# Substitutions in an antibody Fv against cytochrome c

Target, cytochrome c from Campylobacterota: MKKIICAIFFGTCLLSTSLYASTVKGKIFYAQYLKPVCGFNGEVMGKKHTVSEWKTFYDNNQLSLAIKALCPNAPLMTTEKDLTNLYHFLSSFASDSGNVPSCN

Starting Fv: VH: EVQLVQSGAEVKKPGSSVKVSCKASGGTFRKGDISWVRQAPGQGLEWMGVIVPELGATDYAQKFQGRVTITADESTSTAYMELSSLRSEDTAVYYCARQEWGDDGKGVTYWGQGTLVTVSS VL: NFMLTQPHSVSESPGKTVTISCTRSSGSIDSGKVQWYQQRPGSAPTTVIYRDSERPSGVPDRFSGSIDSSSNSASLTISGLKTEDEADYYCQSSDTSRNNVVFGGGTKLTVL

The two are predicted to dock like this:
């Protein structure tokens, strides 16, 4: 069931909603395609690098390489949208983000 | 300022291998990547692959997959590129190029002086 | 795979402005940051623009880079041309799915 999206301030709400939706899609993608072959949840992967390091890998088109370094069995990620969603998710749990990995 | 010094020119026979070195000085070796790029006489630049020491990982252009091996030695701040099964078409100047990462993750690319590899029968 | 297409050559007089185009054949120009390299004859390339529009320390501000998403292209603009600017110029970008790096074919700039 879809959650209700804020509509109070279109520009600000749209931007916040886009980042939240991308992060949620990244978490879902990780759980479906990465967690079974990596053996740990994506919040644990996110904590392996700082926000700046995740951004560096993403901006240099090295995000897939960085993920594979942490999870050698990771499949090739071929779409920009999946990589963007994964980036937003992983960086939200970066080591300097203040977020704590879940226990599942 | 980052400086990259490469090993000297080589002359090789077809079917042999060549290993070119690239010593980096300045900066922090782990905080950047090293690419190998070649240029045949009178031609443009062609990317061969990259090593990312922070990740312990490499990636190669599909054209060179299976023939190229890129390695690095952190203790000497040196990267290596080995190209096997050489052909006359592999005659080129081989460059190492290093992107240093700044605090904001942005980095300028610095280039080595180039190493001429000549493959002739 | 994609290609980056540059004009083979451009020329202009000292003091004038030149723009070198770099058009991406498939996928979005916005999917990877664009670098520009200058290579004088017999020399290694040097970086004049990185990450679309950033200048390294020591590169004159008459060098500028820009992106035009609507034409799927990047541009290097050199104003106040000097004879020392005569060189080959290469654009470079990468594929988002792999670290697949592509160079443009290069542009020979002549300053007459």
């Amino acid at each position: 069931m879809k959650k209700i999206i804020c509509a109070i301030f279109f520009g600000t709400c749209l931007l916040s909603t886009s980042l939240y939706a991308s992060t949620v899609k990244g978490k879902i993608f990780y759980a479906q395609y990465l967690k079974p072959v990596c053996g740990f949840n994506g919040e644990v992967m996110g904590k392996k690098h700082t926000v700046s390091e995740w951004k560096t890998f993403y901006d240099n088109n090295q995000l897939s390489l960085a993920i594979k370094a942490l999870c050698p069995n990771a499949p090739l990620m071929t779409t920009e949208k999946d990589l963007t969603n994964l980036y937003h998710f992983l960086s939200s749990f970066a080591s300097d983000s203040g977020n704590v990995p879940s226990c599942n | 300022e980052v400086q990259l010094v490469q090993s000297g020119a080589e002359v090789k026979k077809p079917g042999s291998s060549v290993k070119v070195s690239c010593k980096a000085s300045g900066g922090t070796f782990r905080k950047g990547d090293i690419s190998w790029v070649r240029q045949a006489p009178g031609q443009g630049l062609e990317w061969m692959g990259v090593i990312v020491p922070e990740l312990g990982a490499t990636d190669y252009a599909q054209k060179f997959q299976g023939r190229v091996t890129i390695t690095a030695d952190e203790s000497t701040s040196t990267a290596y590129m080995e190209l096997s099964s050489l052909r006359s078409e592999d005659t080129a100047v081989y460059y190492c190029a290093r992107q240093e990462w700044g605090d904001d993750g942005k980095g300028v690319t610095y280039w080595g002086q180039g190493t001429l590899v000549t493959v002739s029968s | 795979n994609f290609m980056l297409t540059q004009p083979h050559s451009v020329s202009e007089s000292p003091g004038k402005t030149v723009t070198i185009s770099c058009t991406r054949s498939s996928g979005s120009i916005d999917s990877g940051k664009v670098q520009w390299y200058q290579q004088r004859p017999g020399s290694a390339p040097t970086t004049v623009i990185y990450r679309d529009s950033e200048r390294p320390s020591g590169v004159p501000d008459r060098f500028s880079g820009s992106i035009d998403s609507s034409s799927n292209s990047a541009s290097l603009t050199i104003s106040g041309l000097k004879t020392e600017d005569e060189a080959d110029y290469y654009c470079q970008s990468s594929d988002t799915s792999r670290n697949n790096v592509v160079f443009g074919g290069g542009t020979k700039l002549t300053v007459l």

Binder residues are labelled HC (heavy chain) or LC (light chain), and unlabelled residues belong to the target. Numbering runs sequentially along each chain, not by an antibody scheme. All structures and binding outcomes here are computed predictions, not measurements.

The site comprises a mostly helical stretch from H49 to A69, including the loop residue N61, and a neighbouring patch from M77 to L83. At the start, the heavy chain meets S52, E53, T56, F57, N60, Q62, L65 and A66, while the light chain faces K55, D59, N61 and E80. Each design makes one substitution in the template, meaning the best design so far, and is compared with it.

## Heavy-chain contacts around L65 and F57

With HC T58P in place, predicted binding is far weaker than for the template, here the starting Fv. The threonine in CDR-H2 only grazes L65, and the proline design cannot be placed reliably on the target. So little direct contact is at stake that the backbone is the likelier cause: proline removes an amide hydrogen and restricts the shapes the chain can take. The threonine stays.

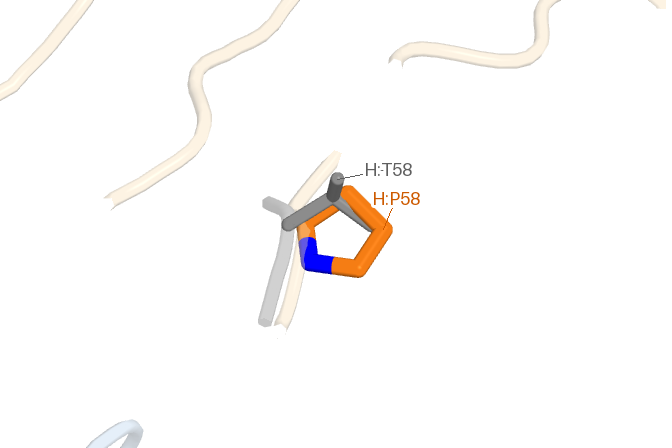
HC T58P, with the old side chain in gray and the new one in orange; target residues, blue in the close-ups, are too distant to appear here. Only one of the repeated predictions is pictured each time, with dashes for its possible hydrogen bonds; a bond that most other predictions lack is treated as absent in the text.

The thing to know about HC W101V is that it greatly weakens the predicted interaction. The tryptophan in CDR-H3 lies against T56 and F57, whereas valine yields no dependable model of the complex. Both are hydrophobic, but valine is probably too short to cover the helical surface that the broad ring reaches. The template keeps its tryptophan.

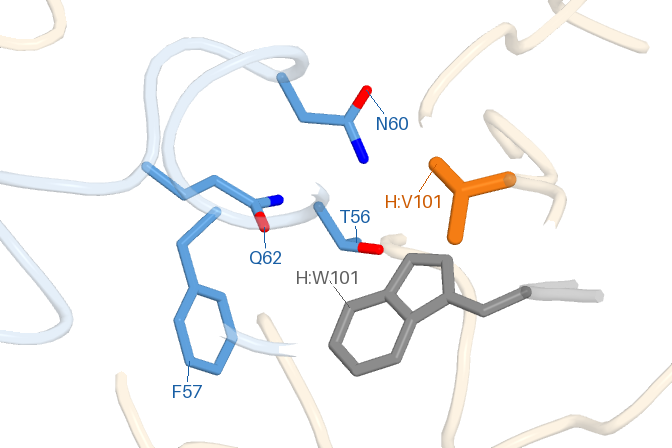
HC W101V beside target residues T56, F57, N60 and Q62.

## CDR-L3 at E80 and N61

I'd call LC T96W a predicted winner for binding the target. Threonine rests on E80 alone, while tryptophan spreads over T78, T79, E80 and L83. The gain could come from the wider coverage or from trading a small polar side chain for a more hydrophobic one, and this comparison cannot separate those effects. The design becomes the template.

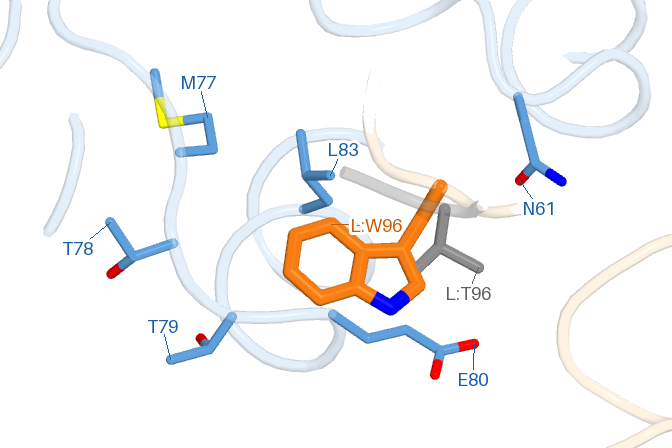
LC T96W with target residues N61, M77, T78, T79, E80 and L83.

With LC S94Y in place, modelled binding is weaker than for the template. The serine hydrogen-bonds to N61 through both side-chain and backbone contacts. Tyrosine instead leans on N60 and N61 and bonds to N60, and LC S31 loses its backbone hydrogen bond to N61.

New packing appears elsewhere, with HC L55 on A69, HC W101 on E53 and LC K33 on D59, and HC E54 no longer sits close to the similarly charged E53. These changes do not compensate, which suggests that the bonding around N61 matters more. The substitution is dropped.

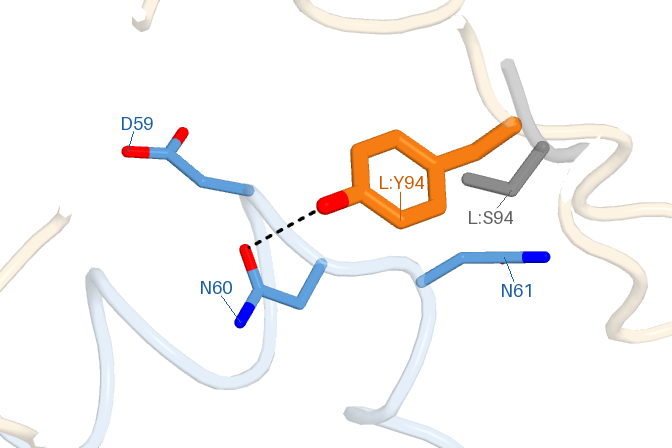
LC S94Y beside target residues D59, N60 and N61.

## CDR-H3 at S52

The thing to know about HC D103I is that it strengthens the computed interaction. Aspartate has a backbone hydrogen bond to S52, whereas isoleucine merely brushes that residue. Elsewhere, LC R98 settles against S64 but also approaches K68, another positive charge. These contacts do not explain the gain, although removing a negative charge in the vicinity of E53 may help. HC D103I joins LC T96W in the template.

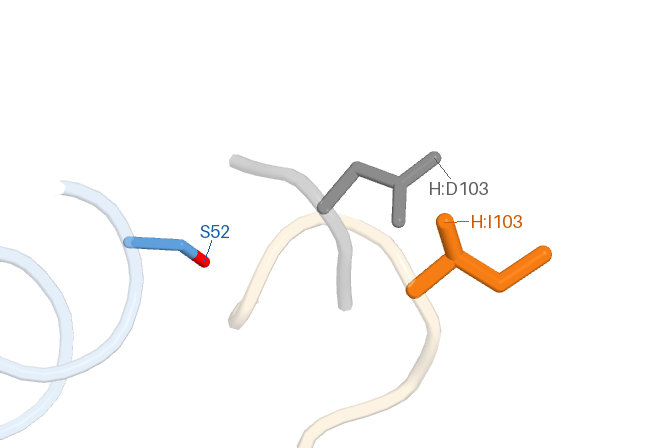
HC D103I next to target residue S52.

## The light chain around N61

I'd call LC S94Y, now on the template carrying HC I103, a heavy loser for predicted binding. Tyrosine touches N61 and hydrogen-bonds to it, but the backbone bond seen with serine is gone and the Fv shifts on the target. The salt bridge from HC K31 to E53 breaks, HC D59 leaves L65, and HC Q99 touches N60 without bonding to it. New contacts from HC W101 to N60 and from LC R51 to the backbone of D59 do not make up the difference. The ring seems too bulky to fit here without disturbing the wider interface, and serine stays.

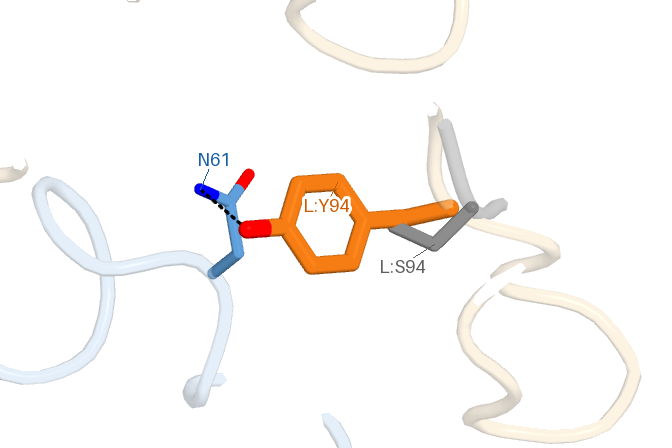
LC S94Y at target residue N61, with the old binder laid onto the new pose.

With LC G32R in place, binding is expected to be far weaker than for the template. The glycine in CDR-L1 has only a glancing contact with N61. Arginine presses against N61 and hydrogen-bonds to the backbone of Y58, but its neighbour LC S31 loses its bonds to N61 and E80, and LC W96 comes off T78. A long side chain probably crowds this corner, so the template retains glycine.

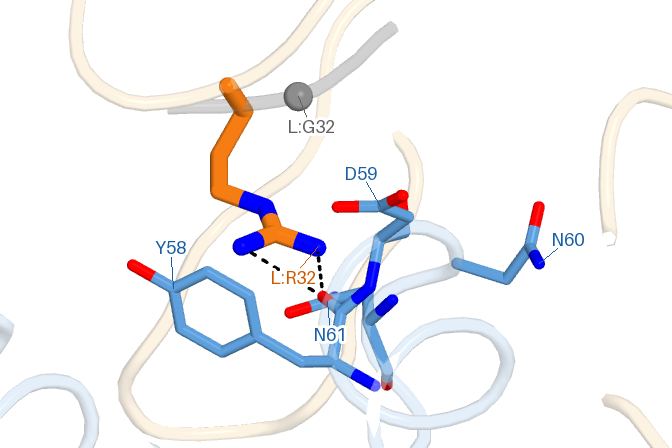
LC G32R with target residues Y58, D59, N60 and N61.

## CDR-H3 at T56 and D59

The thing to know about HC K106S is that it strengthens the modelled interaction. Lysine makes no lasting contact with the target. Serine sits against T56 and D59, forms backbone hydrogen bonds with them, and adds a side-chain bond to D59. Along the same loop, HC G102 and HC I103 gain backbone bonds to S52, and HC W101 reaches E53.

The small residue appears to let CDR-H3 lie closely along the helix. That seems to outweigh the lost contacts of HC D59 with L65, LC D95 with N61 and LC R98 with S64. HC K106S is carried forward alongside HC D103I and LC T96W.

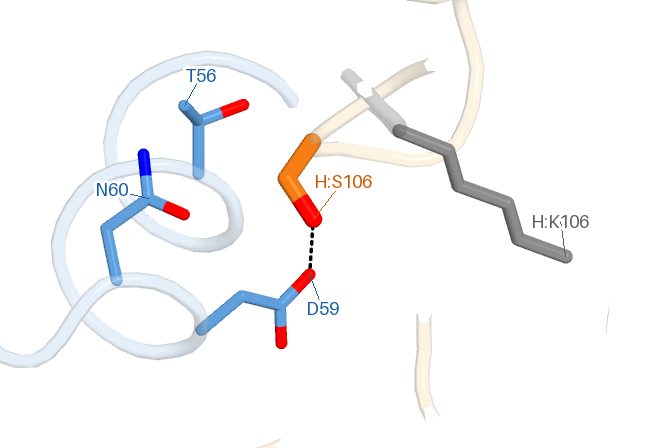
HC K106S beside target residues T56, D59 and N60.

## The light-chain loops from N61 to L83

I'd call LC S94V a loser for predicted binding, by a wide margin. Serine hydrogen-bonds to N61, but the valine design has no trustworthy placement from which to read contacts. Valine lacks the hydroxyl and branches close to the backbone. Taken with the tyrosine designs, this suggests that the position needs a side chain that is both small and polar. The template is unchanged.

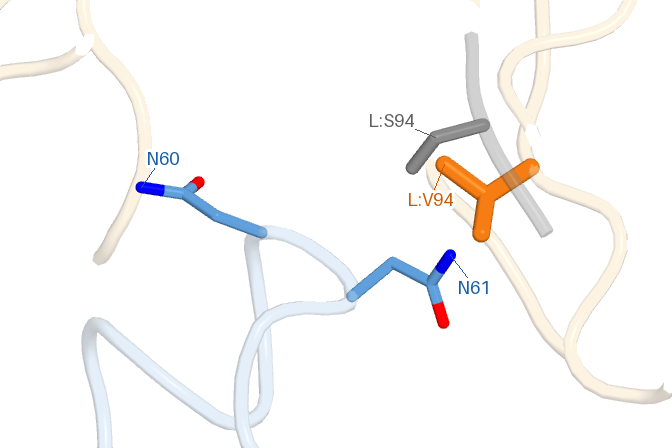
LC S94V near target residues N60 and N61.

With LC G32R in place on the template carrying HC S106, computed binding is again far weaker. Where glycine only skims N61, arginine hydrogen-bonds to it and to the backbone of Y58, and LC D95 regains its backbone bond to N61. However, HC S106 loses its packing and hydrogen bonds with D59. On both templates arginine makes contacts of its own while others nearby disappear, as expected if there is too little room. Glycine stays.

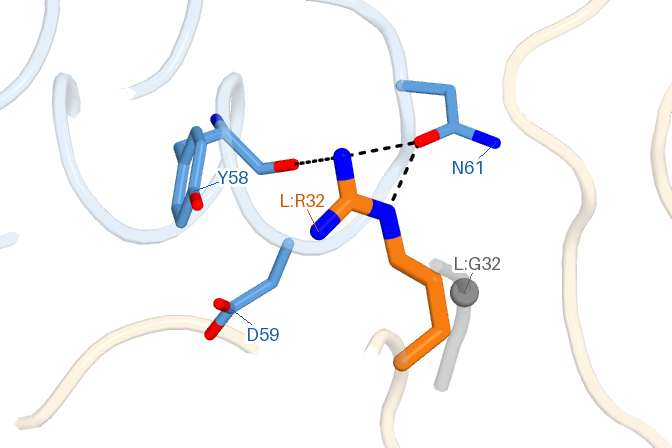
LC G32R with target residues Y58, D59 and N61.

The thing to know about LC W96V is that it leaves the predicted interaction about the same. Valine touches only E80, giving up the tryptophan's contacts with T78, T79 and L83. Coverage alone is therefore a poor explanation for the earlier gain over threonine. Valine resembles threonine in shape but has no hydroxyl, so hydrophobic character may count for more, though they are tested on different templates. Tryptophan remains in the template.

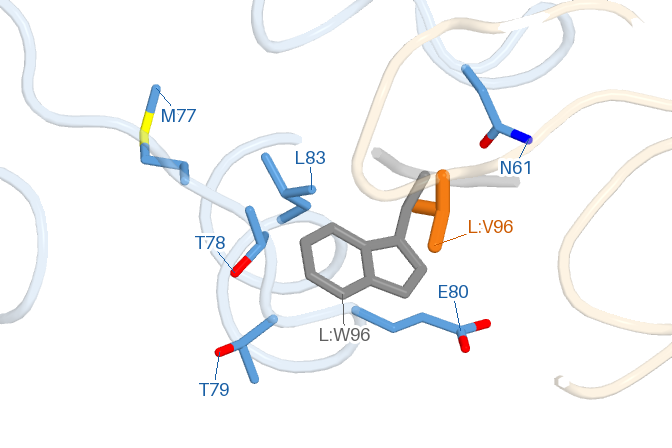
LC W96V with target residues N61, M77, T78, T79, E80 and L83.

I'd call LC W96Y a loser for modelled binding. Tyrosine preserves the packing on T79, E80 and L83, and exchanges packing on T78 for a hydrogen bond to its backbone. Across the interface, HC W101 comes off E53, and HC S106 loses its packing and backbone bond with D59. Satisfying the hydroxyl may draw the Fv away from those heavy-chain contacts. Both hydroxyl-bearing residues at this position trail tryptophan, which is kept.

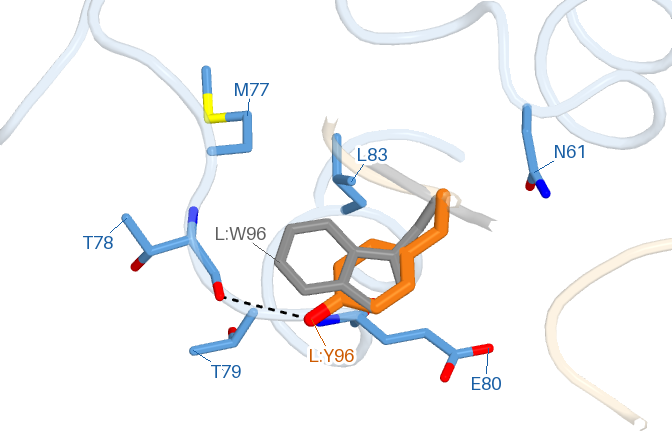
LC W96Y against target residues N61, M77, T78, T79, E80 and L83.

## The heavy-chain loops from E53 to Q62

With HC S106Q in place, predicted binding is far weaker than for the template. Glutamine lies against N60 and makes none of the serine's contacts with T56 and D59. HC G105 also loses its backbone bond to T56, and HC W101 leaves E53. Glutamine, like lysine, is probably too long for the loop to settle against the helix, so serine stays.

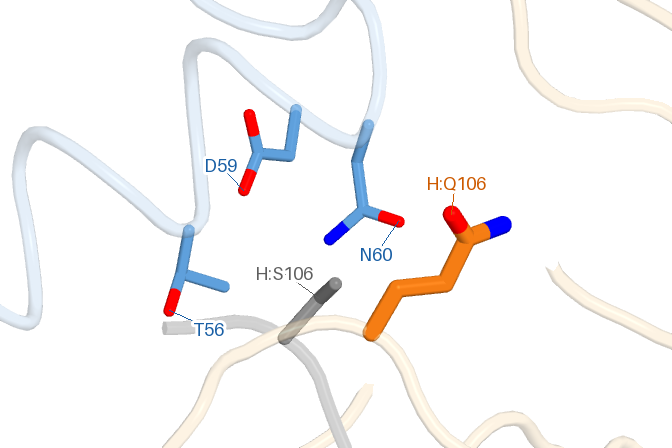
HC S106Q beside target residues T56, D59 and N60.

The thing to know about HC D33H is that it sharply weakens the computed interaction. The aspartate in CDR-H1 hydrogen-bonds to Q62, and with histidine the position of the Fv becomes uncertain. A compact carboxylate is a good acceptor for a glutamine amide, and the larger, mostly neutral ring may not reproduce that geometry. The template keeps aspartate.

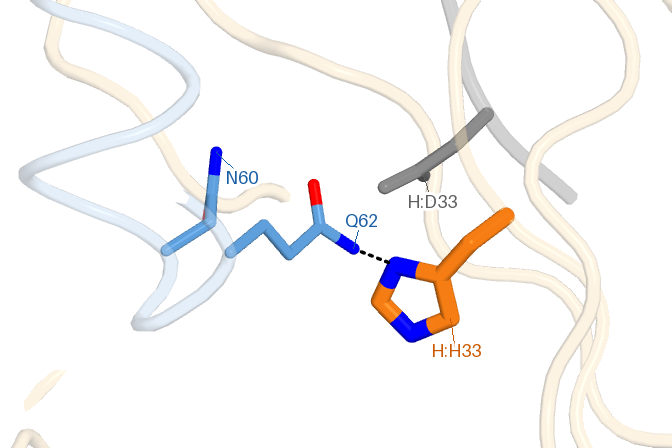
HC D33H near target residues N60 and Q62.

I'd call HC K31E a major loser for expected binding. Lysine forms a salt bridge with E53, whereas the glutamate design gives no reliable complex. Reversing the charge probably turns attraction into repulsion, especially with HC E54 already close to E53. The lysine is retained.

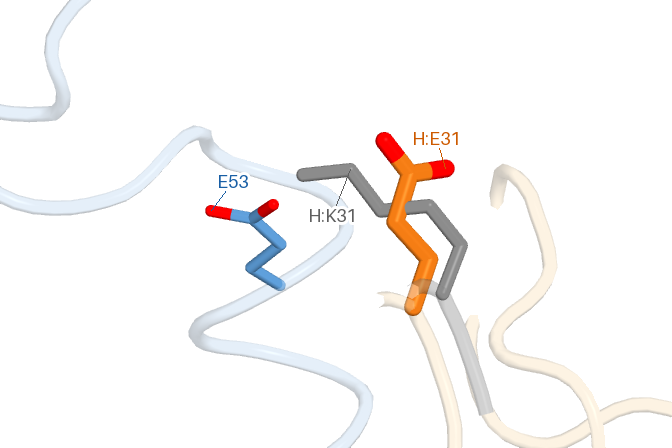
HC K31E at target residue E53, with the variant laid onto the earlier design's pose.

## The whole interface

The best design combines LC T96W, HC D103I and HC K106S. It is predicted to bind far better than the starting Fv, and its interface is modelled with confidence.

Best design: VH: EVQLVQSGAEVKKPGSSVKVSCKASGGTFRKGDISWVRQAPGQGLEWMGVIVPELGATDYAQKFQGRVTITADESTSTAYMELSSLRSEDTAVYYCARQEWGIDGSGVTYWGQGTLVTVSS VL: NFMLTQPHSVSESPGKTVTISCTRSSGSIDSGKVQWYQQRPGSAPTTVIYRDSERPSGVPDRFSGSIDSSSNSASLTISGLKTEDEADYYCQSSDWSRNNVVFGGGTKLTVL

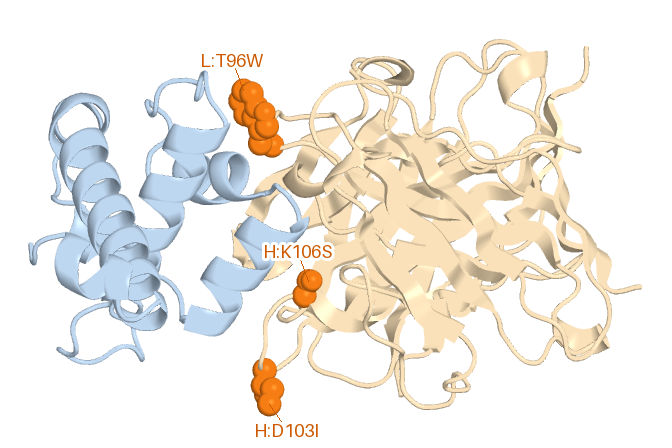
The final complex, with the target in pale blue, the binder in pale orange and the side chains that differ from the start as orange spheres.

On the heavy chain, the predictions favor a positive charge at HC 31 facing E53, aspartate at HC 33 for Q62, and a large aromatic at HC 101 over T56 and F57. They favor a small serine at HC 106, where CDR-H3 runs along T56 and D59, and isoleucine over aspartate at HC 103, for less clear reasons. On the light chain, they favor glycine at LC 32 and serine at LC 94 around N61. LC 96 does best with a hydrophobic residue, and valine serves about as well as tryptophan.

The predictions argue against proline at HC 58, a negative charge at HC 31, histidine at HC 33, shrinking HC 101 to valine, and tyrosine or threonine at LC 96. They also disfavor larger side chains at LC 32, LC 94 and HC 106, where contacts gained by the new residue tend to come at the expense of hydrogen bonds that its neighbours already make.